User: The surface to be covered is a patch of strands and loops on an RND transporter from Chloroflexales, possibly a single domain of it. The binder is a nanobody.

Target: MSDRRENALHIPAAAVRSENGANVVSVVSTDKDGNQTVATQPVELGLRTSDQVEILSGLSDGQQVLVKE

Starting nanobody: QVKLEESGGGSVQTGGSLRLTCAASGRGASSHAMGWFRQAPGKEREFVSGISWNGGTTGYADSVKGRFTISRDNAKNTVDLQMNSLKPEDTAIYYCAAPRLVTFNTRPALYDYWGQGTQVTVSS

Predicted complex (target, then binder):
Amino acid sequence: MSDRRENALHIPAAAVRSENGANVVSVVSTDKDGNQTVATQPVELGLRTSDQVEILSGLSDGQQVLVKE
Amino acid sequence: QVKLEESGGGSVQTGGSLRLTCAASGRGASSHAMGWFRQAPGKEREFVSGISWNGGTTGYADSVKGRFTISRDNAKNTVDLQMNSLKPEDTAIYYCAAPRLVTFNTRPALYDYWGQGTQVTVSS
């Protein structure tokens, strides 16, 4: 399904927000019954462009990141 | 919010090809993953293909792998499903869908936005 990348993970710039001076994203966990929980996840950012941003730490490939809160 | 509209459905003979297009509109449409699902009469909606928000990752149901190709053009806010070597068992209503996520999933329950569907009919 998803192709593994050994390097940078990128997400849309719009998915990142600032809370109390920290960069955060919203991550969804879905259980086998379809119940969703949302957690605020601090992240370290790398290179930014106008439409995407590199995530240096705080997210793993395959995690479900929310767009537009 | 994201609005989705499918086009390109129709009737073809076995072995034929069709290209479905999902036109997305609304703020941030290009930041969402997209999926194609289909539903044949009397069956549950099933995953066909998905594509990440930037097109970097794609996925296919085993039954269509090698015959269908998903692609997206974020400048036009479209996602296409090229369907080759069509079989009667591909007959279904095809829906495009988008979750509030940058990645796609095979489960329909995780998708928040749905098109109205387009009929694909493959005859012997």

How should I read the comparisons?

Reply: Every structure and outcome is computed, and none has experimental confirmation. Numbering runs sequentially along each chain, not by an antibody scheme. Each mutant alters the binder and is compared with the running best, initially the starting nanobody.

User: Would V102T with T103G, both in CDR3, outcompete the starting nanobody?

Reply: Yes, plausibly by a wide margin. The start has no reliable modelled placement, whereas T102 now nestles against the target's P12 and V65. It pairs backbone to backbone with V65 and makes a further hydrogen bond to that backbone, presumably through the hydroxyl that valine lacks. G103 only grazes the target's Q64 and may give the loop room. Their contributions cannot be separated, and both carry forward.

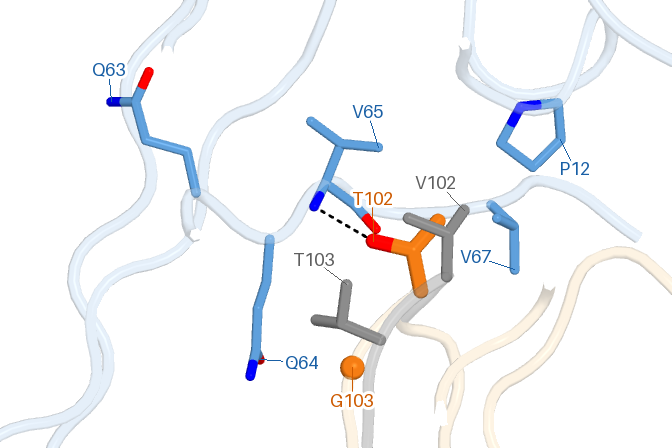
V102T and T103G near target P12, Q64 and V65, with old side chains gray, new ones orange and target residues blue. Only one of the repeated predictions is pictured each time, with dashes for its possible hydrogen bonds; a bond that most other predictions lack is treated as absent in the text.

User: Tell me if S31V in CDR1, with G103T, F104N and Y113R in CDR3, compromises binding.

Reply: Yes, predicted binding is badly compromised. In the running best, S31 touches the target's P12 and V67, F104's backbone hydrogen-bonds to its Q64, and Y113 bonds to its E69. The mutant has no dependable placement. Restoring threonine at 103 may crowd the loop, but any of these changes could be responsible.

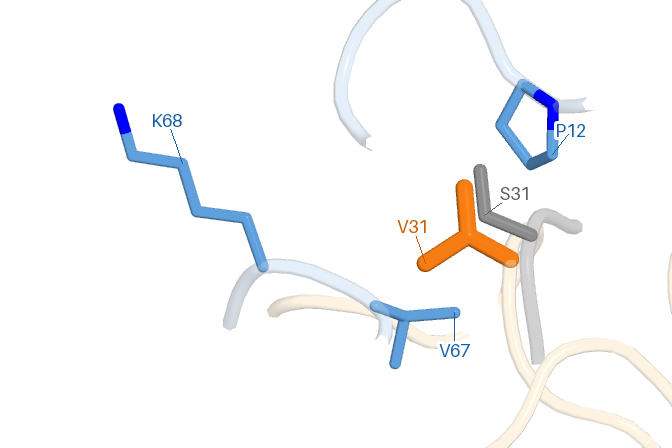
S31V beside target P12, V67 and K68.

User: Real talk, is W53V in CDR2 bad news for binding?

Reply: Yes, predicted binding suffers severely. W53 lies against the target's I11, P12 and Q52, and with valine the complex becomes uncertain. Valine is hydrophobic too, but probably too small to cover that patch as the broad tryptophan ring does.

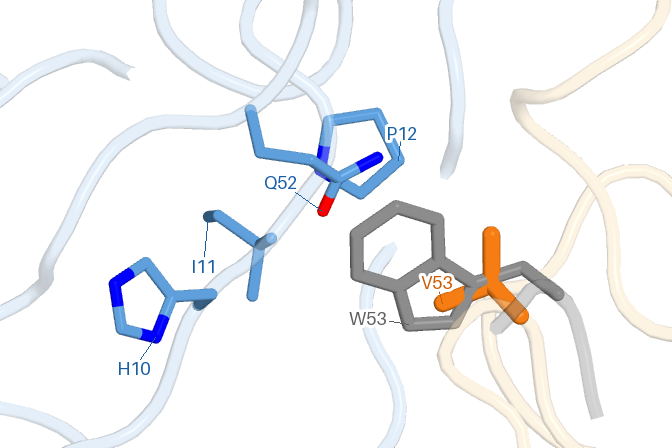
W53V beside target I11, P12 and Q52.

User: Would R107W in CDR3 likely compromise the binder's hold?

Reply: Unlikely; the modelled hold tightens. Arginine touches only the target's G34, while tryptophan spreads across T30, K32, D33 and G34. A flat ring seems to cover this turn better than a flexible, charged chain. This mutant becomes the running best.

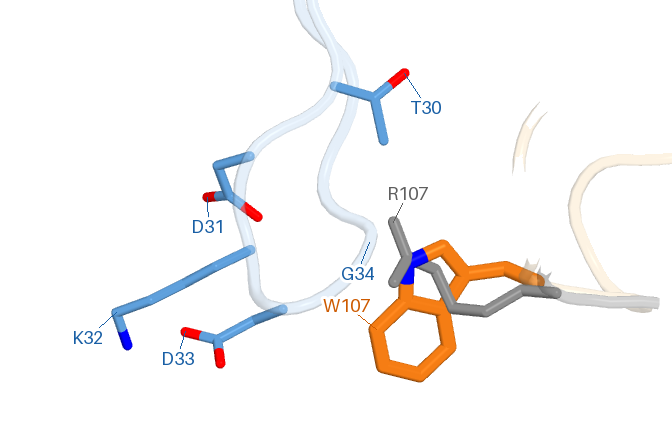
R107W at the target turn from T30 to G34.

User: Suppose W107D and L110H were introduced into CDR3. What would happen?

Reply: Binding would probably weaken sharply. D107 keeps no lasting contact with the turn, and its negative charge may be unwelcome near the target's D31 and D33. H110 retains leucine's contact with the target's Q36 and adds a hydrogen bond to the G34 backbone, but the pair still loses.

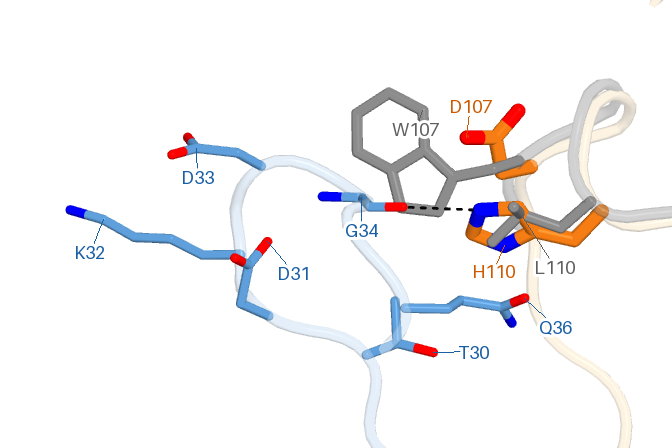
W107D and L110H near target T30, D33, G34 and Q36.

User: Characterise the outcome of W53S, L101F, T102A and W107G.

Reply: Greatly impaired predicted binding, with no trustworthy placement. Both tryptophan rings disappear, as does the hydroxyl at 102. L101, which rests in CDR3 against the target's V28 and L66, also grows. With so much altered, the effect of that phenylalanine is unreadable.

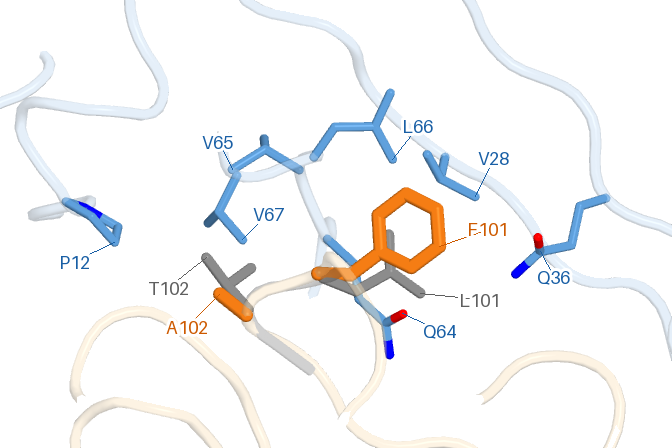
L101F and T102A, overlaid on the earlier design's pose, near target P12, V28, V65 and L66.

User: Would L110F outcompete the running best?

Reply: No, it would plausibly lose heavily. Phenylalanine touches the target's Q36 just as leucine does, while the binder's H32 loses contact with the target's V67. The larger ring may shift the nanobody, though the contacts hardly explain so large a drop.

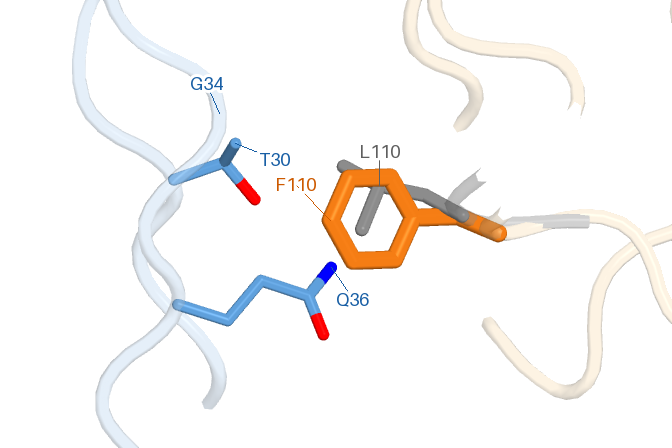
L110F beside target T30, G34 and Q36.

User: Tell me if R100P, T102L, N105G and L110N, all in CDR3, compromise binding.

Reply: Yes, severely in the prediction, and the placement becomes uncertain. R100 normally pairs its backbone with the target's V67, and proline has no amide hydrogen to donate. L102 lacks the hydroxyl, while the changes at 105 and 110 alter residues next to the target's Q36. Disrupted backbone pairing is a plausible cause, but is not isolated.

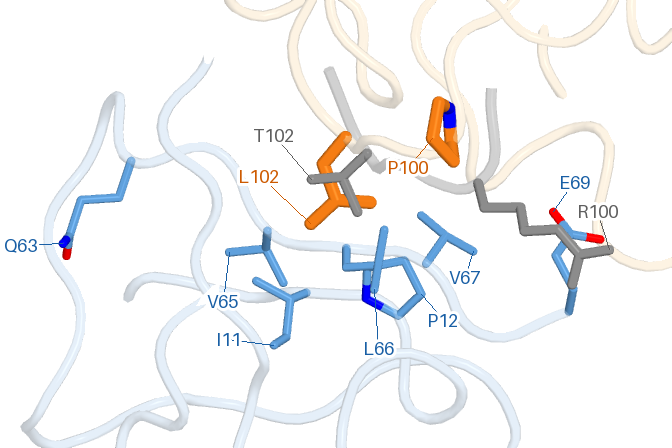
R100P and T102L near target P12, V65 and V67.

User: Real talk, is H32L in CDR1 bad news?

Reply: No, the prediction is about neutral. Leucine keeps histidine's contact with the target's V67 and gives up its hydrogen bond to E69. That bond seems dispensable, or is offset by a more hydrophobic neighbor for the valine. The running best stays.

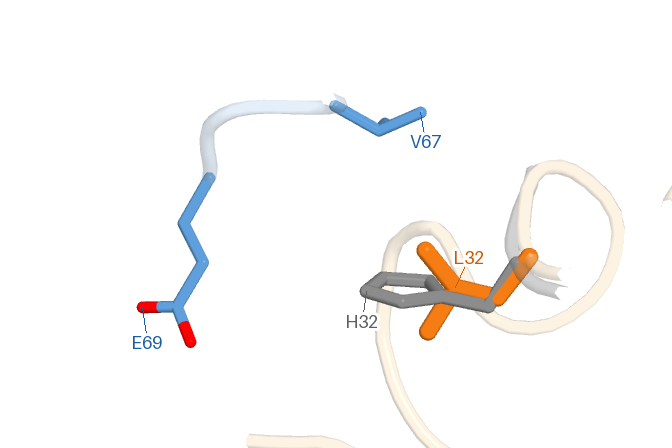
H32L beside target V67 and E69.

User: Would W53Y with F104L likely compromise the hold?

Reply: Yes, the predicted hold is much weaker. Y53 still touches the target's I11 and P12 and gains a hydrogen bond to the H10 backbone, but loses Q52. L104 keeps the backbone bond to the target's Q64, and the binder's N105 gains bonds to T30 and Q64. New hydrogen bonds apparently cannot make up for smaller side chains, though either change could be at fault.

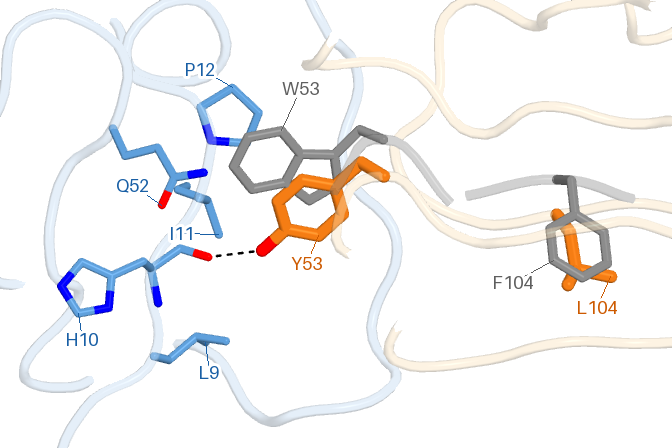
W53Y and F104L, with target H10, I11, P12 and Q52.

User: Suppose L101Y and G103Y were introduced. What then?

Reply: Binding would probably fall steeply, and the model no longer settles on a placement. Large rings now flank T102, replacing the leucine against the target's V28 and L66 and the glycine by its Q64. Either might crowd the backbone pairing.

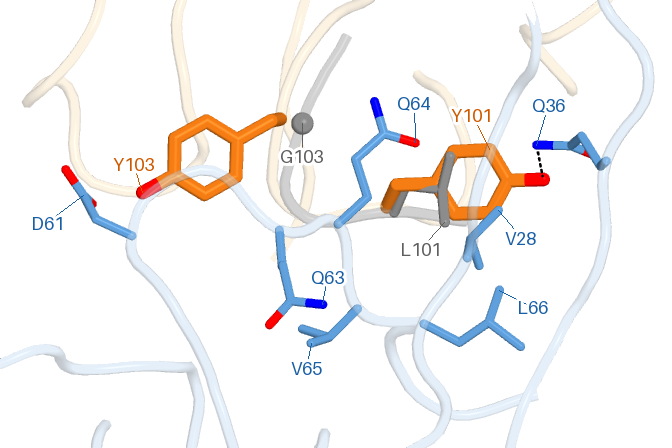
L101Y and G103Y near target V28, Q64, V65 and L66.

User: Characterise the outcome of W53S, T102V, F104Y and W107G.

Reply: Strongly impaired predicted binding, again without a reliable placement. The rings covering the target's P12 patch and G34 turn are gone, and position 102 reverts to valine, similar in shape to threonine but without its hydroxyl. These losses hide whatever F104Y does.

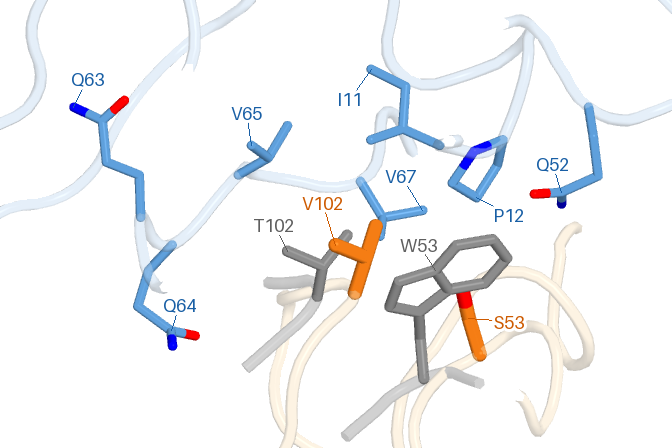
T102V and W53S near target I11, P12, Q52 and V65.

User: Would S31D with L101Y outcompete the running best?

Reply: Plausibly not; they look evenly matched. The binder's D31 keeps serine's contacts with the target's P12 and V67. Y101 retains the target's V28 and L66, reaches Q64 and hydrogen-bonds to Q36, while the binder's R100 gains a salt bridge with E69. The contacts do not explain the lack of a gain, and neither change is kept. Still, tyrosine can fit at 101, which points to G103Y as the earlier pair's problem.

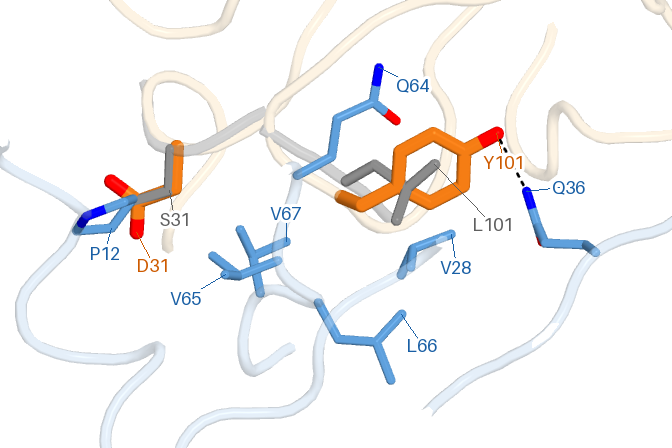
S31D and L101Y near target P12, V28, Q36, L66 and V67.

User: Tell me if N105V with L110F compromises binding.

Reply: Yes, predicted binding is plainly lower. V105 only brushes the target's T30, Q36 and Q64, where asparagine brushed Q36, and F110 still touches Q36. The salt bridge from the binder's R100 to the target's E69 reappears. The loss is milder than with L110F alone, so valine may partly compensate.

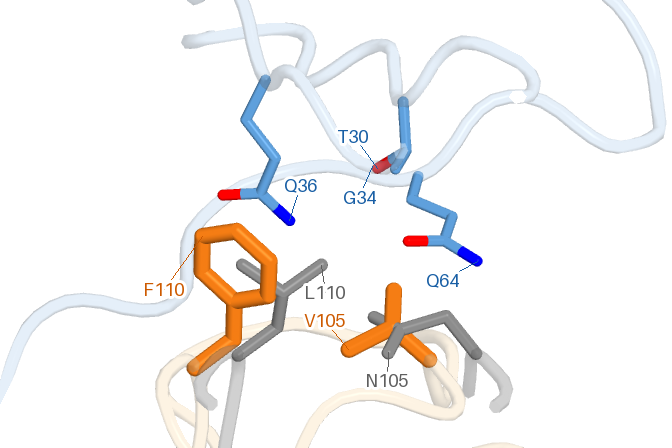
N105V and L110F near target T30, Q36 and Q64.

User: Real talk, are H32L, L101Y, F104Y and W107F together bad news?

Reply: No, good news: predicted binding rises. L32 touches the target's V67 and now K68, and Y101 hydrogen-bonds to Q36 while keeping V28 and L66. F107 covers the target's T30, D33 and G34 but not K32, and Y104 merely grazes Q64, without the earlier backbone bond. The binder's R27 in CDR1 and R100 both gain backbone hydrogen bonds with the target's K68. Longer pairing along the target's tail may explain the gain, but no single change earns the credit. All four carry forward.

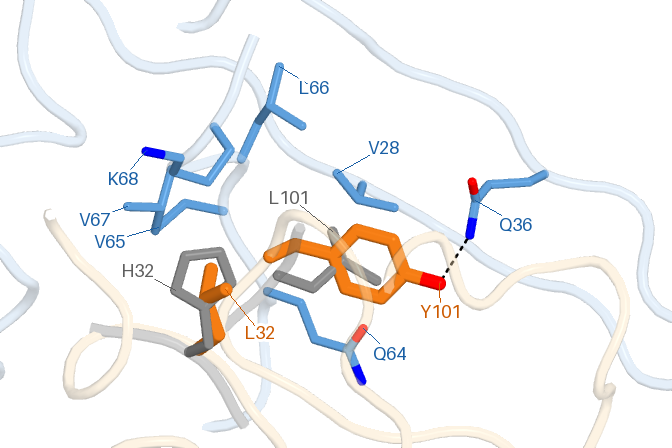
H32L and L101Y near target V28, Q36, L66, V67 and K68.

User: Would R27W with T102M likely compromise the hold?

Reply: Yes, the modelled hold loosens greatly. W27 keeps the backbone bond to the target's K68. M102 still pairs with the target's V65 and reaches I11, but loses threonine's extra hydrogen bond. Although the binder's G103 gains a bond to Q64, its S31, Y101 and F107 lose packing against V67, Q36 and T30, respectively. The longer methionine may wedge the surfaces apart, though R27W could contribute.

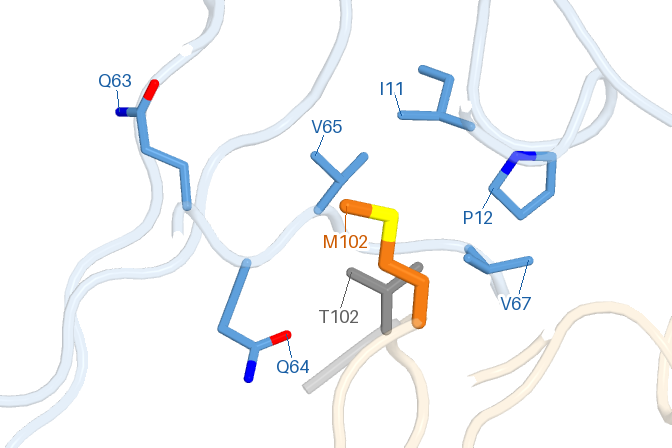
T102M beside target I11, P12 and V65.

User: Suppose R27Q, S31A, R100F and G103R were introduced. What would happen?

Reply: Binding would probably weaken drastically, with no credible placement. R27, S31 and R100 all meet the target's tail between V67 and E69. Phenylalanine at 100 removes a positive charge near that glutamate, and arginine adds bulk at 103, but the causes cannot be separated.

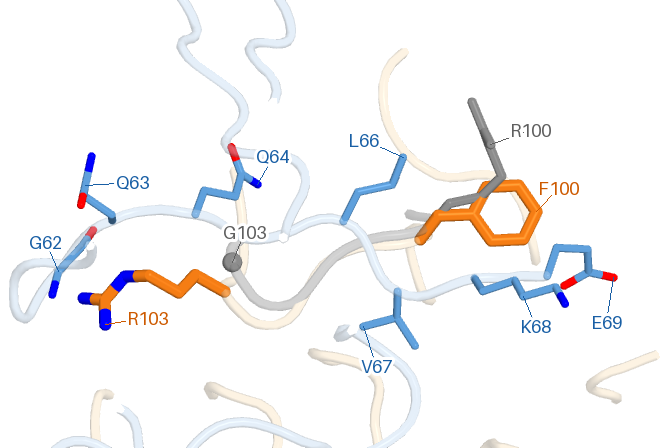
R100F and G103R near target Q64, V67, K68 and E69.

User: Which design is best overall?

Reply: The one carrying H32L, L101Y, V102T, T103G, F104Y and R107F relative to the start. Its predicted binding is far better, and its interface is confidently modelled.

Final nanobody: QVKLEESGGGSVQTGGSLRLTCAASGRGASSLAMGWFRQAPGKEREFVSGISWNGGTTGYADSVKGRFTISRDNAKNTVDLQMNSLKPEDTAIYYCAAPRYTGYNTFPALYDYWGQGTQVTVSS

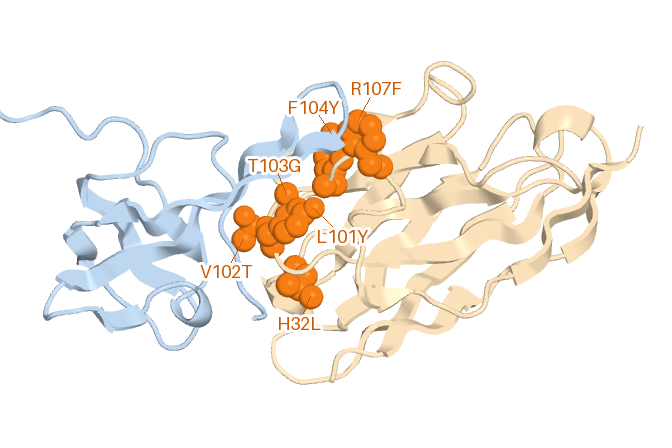
The final complex, with the target pale blue, the binder pale orange and side chains differing from the start as orange spheres.

User: What does this target want from a binder?

Reply: The predictions favor a CDR3 that pairs its backbone with the target's V65 to K68 stretch, through R100 and T102. Position 102 seems to want a small side chain with a hydroxyl, and 103 a glycine, although neither is ever changed alone. In CDR1, R27, S31 and L32 meet the same tail.

Around that pairing, they favor tryptophan at 53 over the target's I11, P12 and Q52, an aromatic ring at 107 over its T30 to G34 turn, leucine or tyrosine at 101 against its V28 and L66, and leucine at 110 beside its Q36.

They disfavor shrinking 53 and putting phenylalanine at 110. Less certainly, they argue against losing the ring at 107 or adding bulk at 102 or 103. Extra hydrogen bonds or salt bridges alone are no promise of better predicted binding.